The target is a DUF2922 domain-containing protein from Thermoanaerobacteraceae, possibly a single domain of it.

Target sequence: MAVQLQMNFKNKLGSNFRINVDNALETLTDDQVKTAMETIISKNIFDTSGGELVEAVSASLVSTTEKEFAVK

Starting minibinder sequence: MKIEYLEVNISVDGGYLYLEFRFRSSDDSKEYAFVLRMSDDEVRITPLSEEEEEDNLLIALKLLIALAGSKAFKRLAEFIRELQ

In silico complex, binder last:
Amino acid sequence: MAVQLQMNFKNKLGSNFRINVDNALETLTDDQVKTAMETIISKNIFDTSGGELVEAVSASLVSTTEKEFAVK
Amino acid sequence: MKIEYLEVNISVDGGYLYLEFRFRSSDDSKEYAFVLRMSDDEVRITPLSEEEEEDNLLIALKLLIALAGSKAFKRLAEFIRELQ
């Protein structure tokens, strides 16, 4: 089951901006994710419609499971 | 840490900007391929390799840091904002 890392930021005007990384390691630590988010902010990589990213808000590892029902 | 770009493909579909990067990292001499799907409020970074043992966050960061100095990348990001 592949997991996605979802990282949520706020831009300068206070709007949300999300950066997702597919097939992330399930063993990621808080520090690794925090450091990655701080790096993304400090390098000012993205120029959104609300300006640069200024705040790391939250991050989650998200996976989807499927249950197949017998309907025949 | 440096990356060597091997191939860059650009496309637009359904209001998204897709950037496919194939590159080699100087740290390990491995080739990586990622697709970035960009919109005004979201970027999705997807490795093209199905190797789940790779630290895709770290590798994606290496790519993003290299792109941070690119005027072309910044102009493309501004362009996608105008498509919204």

The structures and binding effects described here, however plausible, are computed predictions and have not been measured.

Lys62Ala is flagged as probably binding far more loosely than the starting sequence, which serves as the working design. Position 62 is in the binder's first helix, and neither lysine nor alanine keeps a lasting contact with the target. Elsewhere, binder Arg44 gains packing against target Asn20, and binder Arg81 against target Asp47. These contacts do not explain the loss. Lys62 stays.

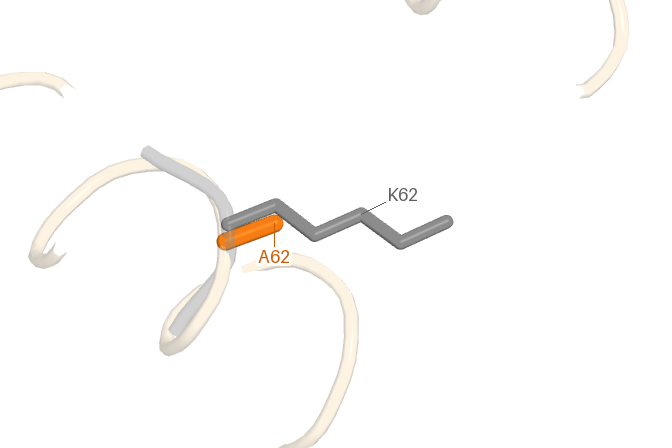
Lys62Ala, with the old side chain in gray and the new one in orange; target residues, blue in close-ups, are too distant to be drawn here. Throughout, dashed lines are the polar contacts of just the one model drawn; the discussion ignores those that don't recur across predictions.

The sequence containing Glu52Phe is predicted to bind the target much more loosely. From a binder loop, Glu52 grazes target Met1, Ala2 and Leu25. The phenylalanine only brushes target Asn23 and Leu25, and binder Leu57 loses its packing against target Met7. The replacement appears to trade a water-friendly charge for an aromatic ring that finds nowhere to bury itself, and it is dropped.

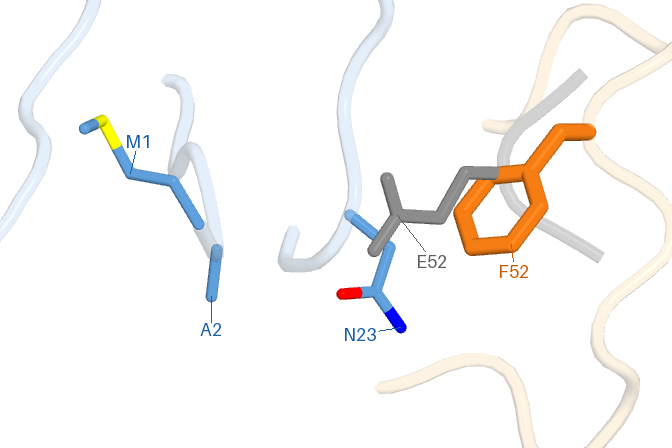
Glu52Phe with target Met1, Ala2 and Asn23.

Once Pro47Glu is introduced, the design is expected to become a far weaker binder. Pro47, in the binder's fourth strand, rests against target Asp22 and Asn23. The mutant cannot be placed reliably on the target, so its contacts are unknown. Glutamate would remove proline's restraint on the backbone and bring a negative charge close to target Asp22, and either could hurt. The proline is retained.

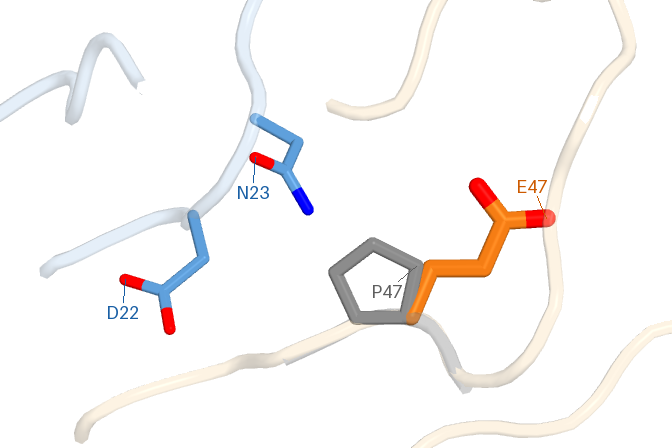
Pro47Glu beside target Asp22 and Asn23.

Status of Val43Ala: predicted affinity is greatly diminished versus the working design. Binder Val43, also in the fourth strand, forms backbone hydrogen bonds with target Arg18 and Asn20, while its side chain lies against target Phe17 and Phe46. No dependable complex emerges for the mutant. Alanine offers those rings less nonpolar surface and favors strand geometry less than valine does, which may account for the loss. Val43 remains.

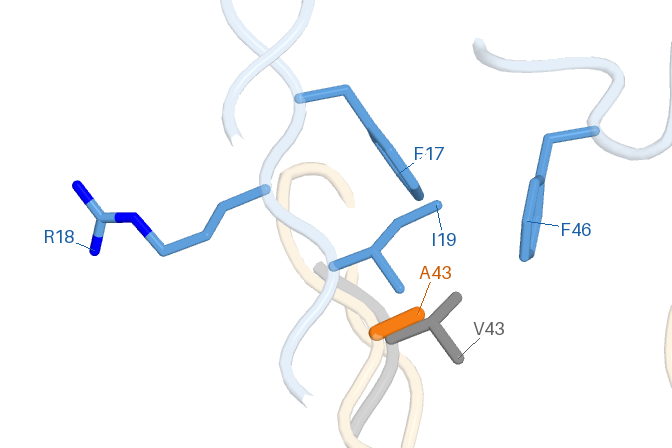
Val43Ala with target Phe17, Arg18, Ile19 and Phe46.

For the Val43Ala+Arg81Lys mutant, the computed verdict is an impaired binder. Here Ala43 keeps valine's backbone bonds and still reaches both target phenylalanines. In the binder's second helix, Arg81 hydrogen-bonds to the backbone of target Thr48 and leans on target Ser49, whereas Lys81 forms a salt bridge with target Asp47. Binder Glu78 no longer sits near the like charge of that aspartate. Target Asn20 loses its hydrogen bond with binder Glu42 but gains packing from binder Arg44. The setback is milder than with Val43Ala alone, suggesting that lysine partly compensates in this setting, but neither replacement is kept.

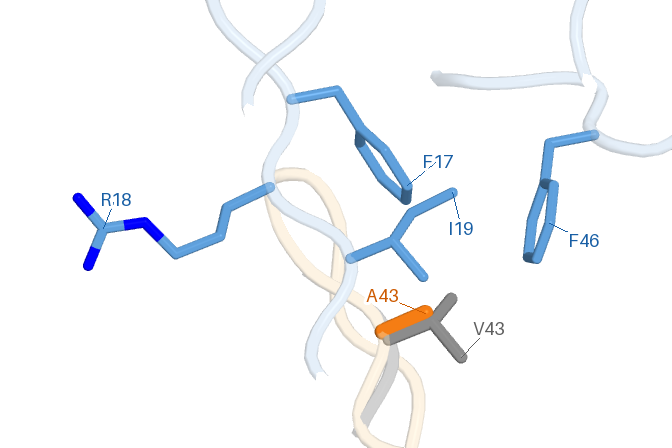
The Val43Ala replacement of the double mutant, with target Phe17, Arg18, Ile19 and Phe46.

Binding-wise, the Glu52Trp mutant is predicted to be severely impaired. The loop glutamate makes only glancing contact with target Met1, Ala2 and Leu25, and with tryptophan the binder's position is too uncertain to describe. Both aromatics fare poorly here, so a polar side chain may matter to the loop itself despite doing little at the interface. The working design is unchanged.

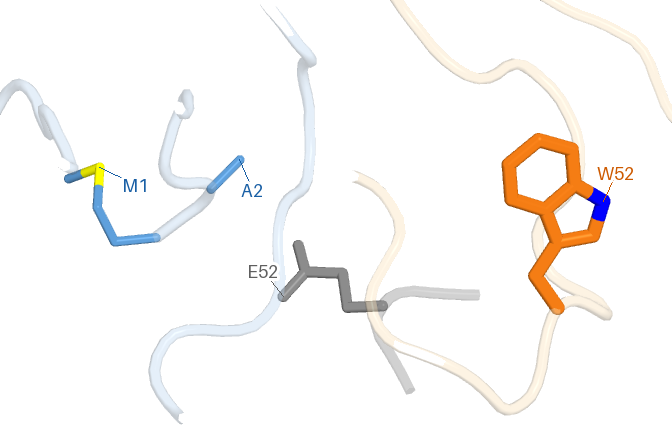
Glu52Trp, laid onto the working design's pose, with target Met1 and Ala2.

Leu61Ile is flagged as probably binding more tightly than the working design. In the binder's first helix, both leucine and isoleucine sit against target Ala36 and Ile40, a nonpolar patch on a target helix. Isoleucine has the same size but branches closer to the backbone, which may fit the patch better, though the unchanged contacts do not establish a reason. This mutant becomes the working design, and Ile61 is carried forward.

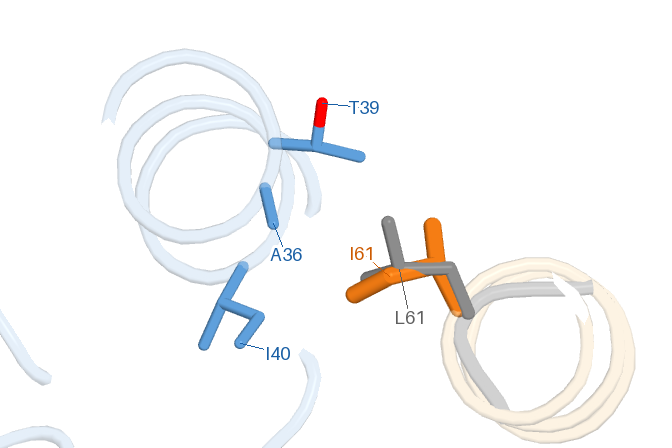
Leu61Ile with target Ala36, Thr39 and Ile40.

The sequence containing Glu42Arg+Phe73Leu is computed to bind far more loosely. Glu42, in the binder's fourth strand, lies along target Arg18 and hydrogen-bonds to target Asn20. Arg42 still meets target Arg18, but it loses the hydrogen bond and puts two positive charges together. In the second helix, binder Phe73 presses against target Phe46, whereas Leu73 only skims target Ile45 and Phe46. Repulsion and lost aromatic packing are both plausible causes, and their shares cannot be separated. Both replacements are discarded.

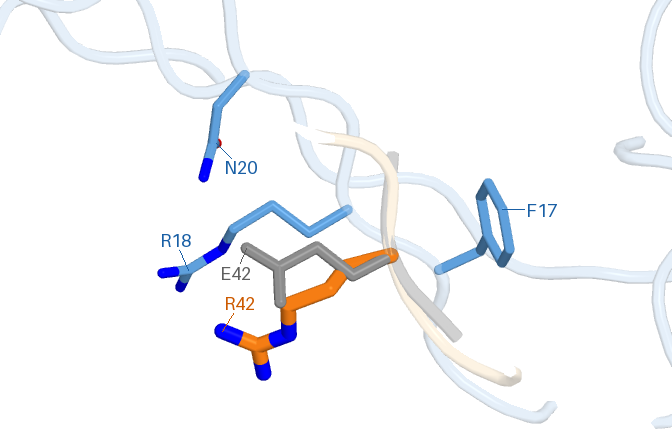
Glu42Arg with target Phe17, Arg18 and Asn20.

Once Thr46Asp+Glu53Lys is introduced, the design becomes a much weaker binder in the predictions. Thr46, in the binder's fourth strand, touches target Asp22 and hydrogen-bonds to it, while binder loop residue Glu53 scarcely reaches target Leu25. The mutant has no trustworthy bound arrangement. An aspartate facing target Asp22 could turn a hydrogen bond into repulsion, but the charge reversal in the loop may also contribute. Neither is adopted.

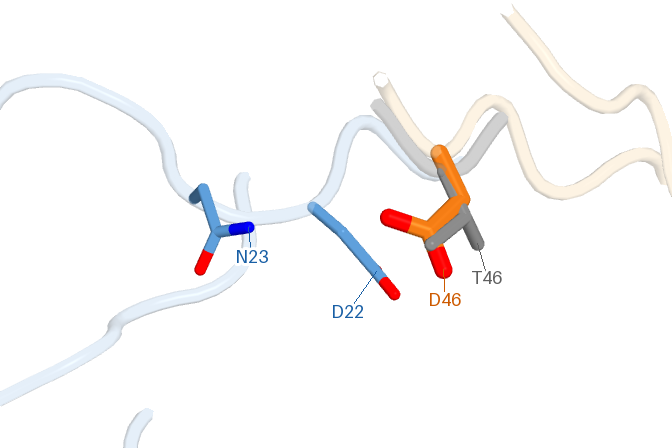
Thr46Asp beside target Asp22 and Asn23.

Status of Ile45Arg: expected affinity falls far below that of the working design. Binder Ile45 continues the fourth strand's pairing through backbone hydrogen bonds with target Asn20 and Asp22, and its side chain rests on target Val21. The arginine mutant cannot be positioned with confidence. A long, charged side chain is presumably a poor partner for that valine and may unsettle the paired strands. The binder keeps its isoleucine.

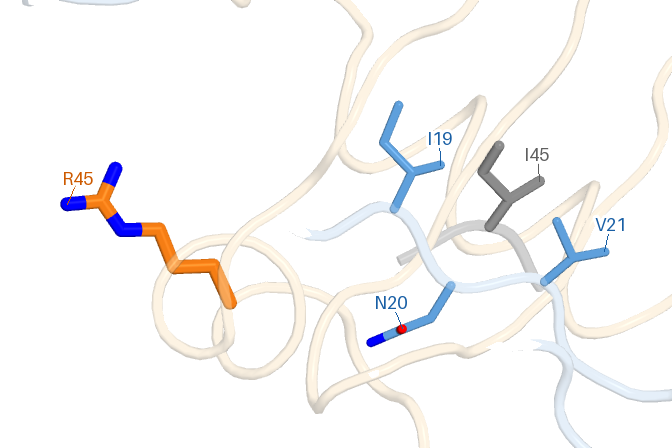
Binder Ile45Arg, laid onto the working design's pose, with target Ile19, Asn20 and Val21.

For the Glu20Val+Asp55Glu mutant, the predicted verdict is a badly impaired binder. Position 20, in the binder's second strand, has no persistent target contact with either side chain. Binder loop residue Asp55 sits against target Leu25, a contact that Glu55 gives up and binder Glu54 takes over. Binder Ser49 gains a backbone hydrogen bond to target Asn23, while binder Leu57 loses target Met7. This suggests a rearranged loop, although the loss cannot be assigned to either replacement alone. Both are left behind.

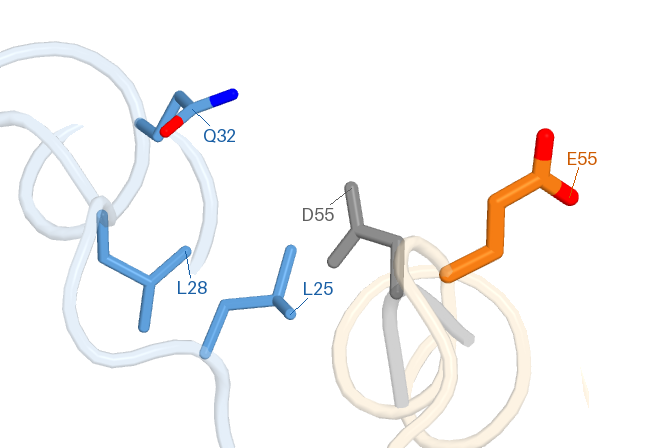
Asp55Glu with target Leu25, Leu28 and Gln32.

Binding-wise, the Ile45Trp mutant is modelled as greatly impaired. Isoleucine at this binder position meets target Val21 amid the strand pairing, while tryptophan yields no reliable complex to inspect. Being hydrophobic is apparently not enough. Together with the arginine result, this suggests that the site suits a compact, branched side chain and has little room for a large one. The replacement is not kept.

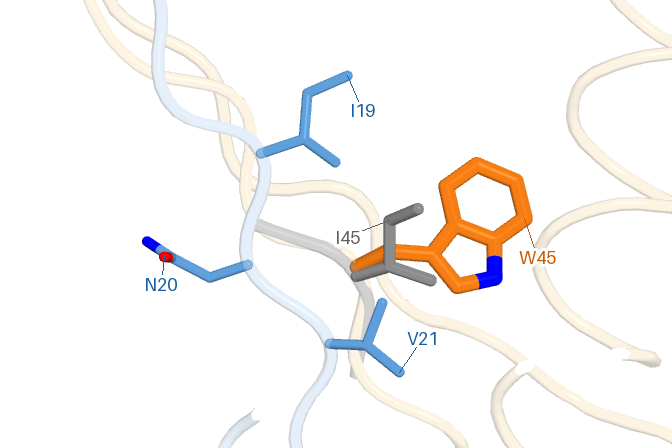
Binder Ile45Trp with target Ile19, Asn20 and Val21.

Ile61Arg is flagged as probably binding much more loosely than the working design. Binder Ile61 covers target Ala36 and Ile40. Arginine keeps the alanine contact but shifts from target Ile40 to Thr39, and binder Leu64 picks up target Ile40. Placing a charge against this largely nonpolar helix face likely costs more than the rearranged packing returns. Ile61 stays.

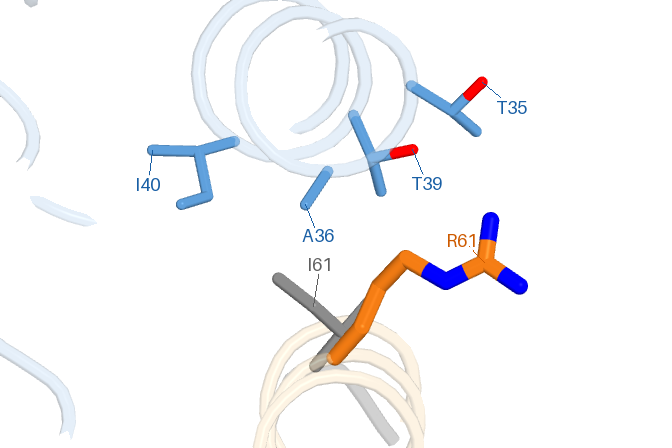
Ile61Arg with target Thr35, Ala36, Thr39 and Ile40.

The sequence containing Ile65Val is predicted to bind with about the same tightness. In the binder's first helix, Ile65 contacts target Thr39. The shorter valine meets target Lys43 instead, and binder Ile61 takes up the threonine contact. The packing seems to be redistributed, which could explain why trimming the side chain is tolerated. With no clear gain, the working design retains Ile65.

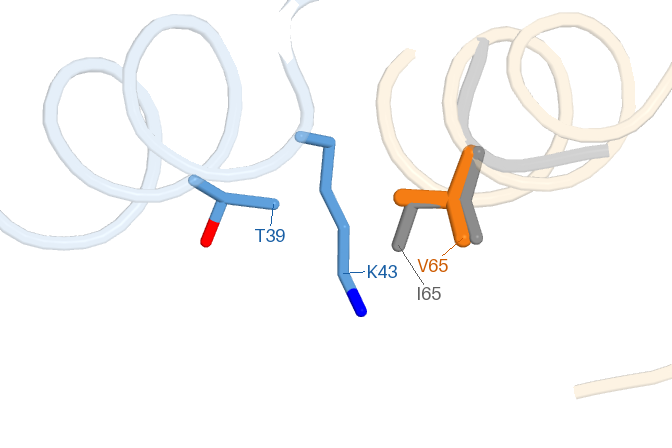
Ile65Val with target Thr39 and Lys43.

Once Ile61Tyr is introduced, the design is expected to be a far weaker binder. Isoleucine fits against target Ala36 and Ile40, but the tyrosine mutant's placement is unresolved. Its bulky ring and polar hydroxyl may be hard to accommodate between the helices. Leucine and isoleucine both outperform arginine and tyrosine here, pointing to a preference for medium-sized aliphatic side chains. The tyrosine is dropped.

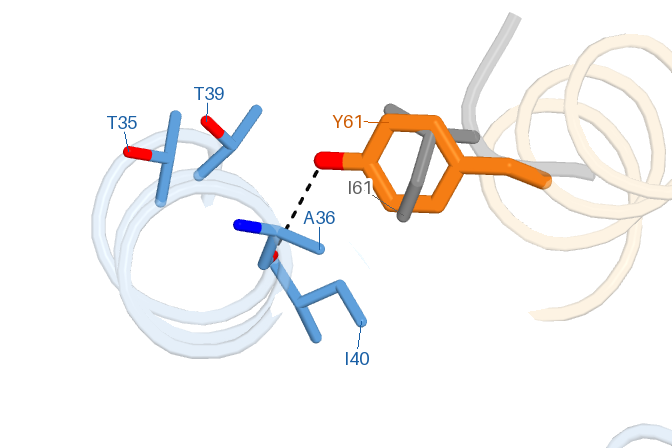
Ile61Tyr with target Thr35, Ala36, Thr39 and Ile40.

Status of Ser49Thr+Ala77Gln: predicted affinity is improved over the working design. Binder loop residue Ser49 grazes target Asn23, and Thr49 holds no lasting contact. In the binder's second helix, Ala77 hardly reaches target Asp47, whereas Gln77 hydrogen-bonds to the backbone of target Ile45 and Asp47 and lies against target Phe46. Binder Arg81 also gains a hydrogen bond to the backbone of target Thr48, while binder Glu42 loses its contacts with target Arg18 and Asn20. Glutamine's length and neutral amide seem well suited to this target loop, but neither replacement is tested alone, so the credit belongs to the pair. Both are carried forward.

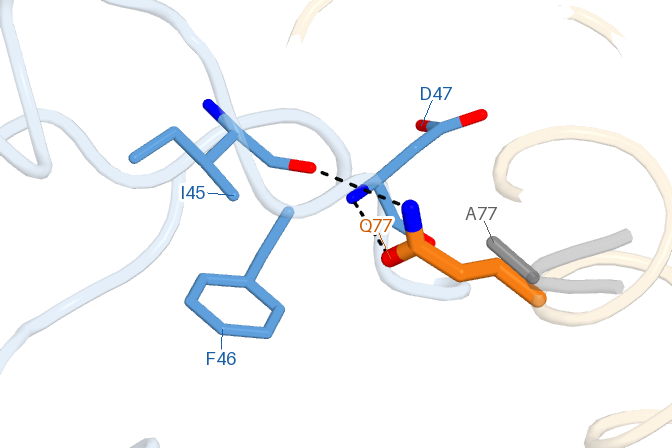
Ala77Gln with target Ile45, Phe46 and Asp47.

The best design overall carries Ser49Thr+Leu61Ile+Ala77Gln. It is predicted to bind far better than the starting sequence, and its interface is modelled with confidence.

Final sequence: MKIEYLEVNISVDGGYLYLEFRFRSSDDSKEYAFVLRMSDDEVRITPLTEEEEEDNLLIAIKLLIALAGSKAFKRLQEFIRELQ

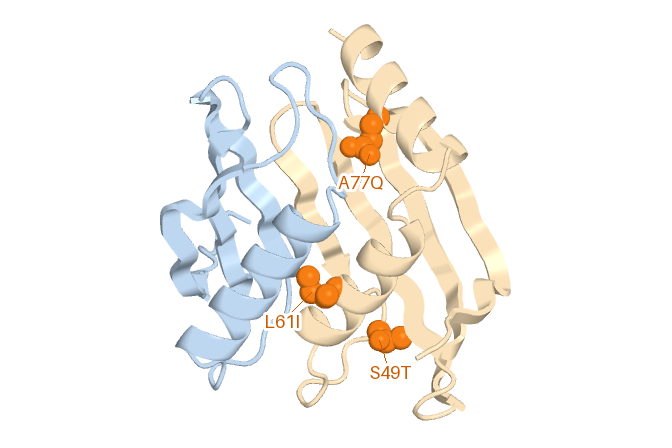
The final complex, with the target in pale blue, the binder in pale orange and the side chains that differ from the start as orange spheres.

The predictions favor a binder that pairs a strand with the target's Arg18 to Asp22 stretch, using the backbone of binder Asp41, Val43 and Ile45. Compact, branched, nonpolar side chains suit binder positions 43 and 45, the former facing target Phe17 and Phe46 and the latter target Val21. Target Asp22 is met by a salt bridge from binder Arg44, a hydrogen bond from binder Thr46 and packing from binder Pro47.

Beside that strand, the favored design presents an aliphatic helix face. Binder Leu57 contacts target Leu5, Met7, Leu28 and Ala36, isoleucine does best of the residues tried at binder position 61, and position 65 accepts isoleucine or valine. Target Phe46 is surrounded by binder Met38, Val43, Leu64, Phe73 and Gln77. The backbone of its loop takes hydrogen bonds from the long polar side chains of binder Gln77, introduced together with Thr49, and binder Arg81, which also forms a salt bridge with target Asp47.

On the binder, the predictions argue against shrinking Val43, putting bulky or charged residues at 45 or 61, and placing aromatics at 52. Mutants that would bring a like charge toward target Arg18 or Asp22 also fare badly, though charge is never isolated as the cause. Even a residue with no lasting target contact, such as binder Lys62, should not be assumed free to change.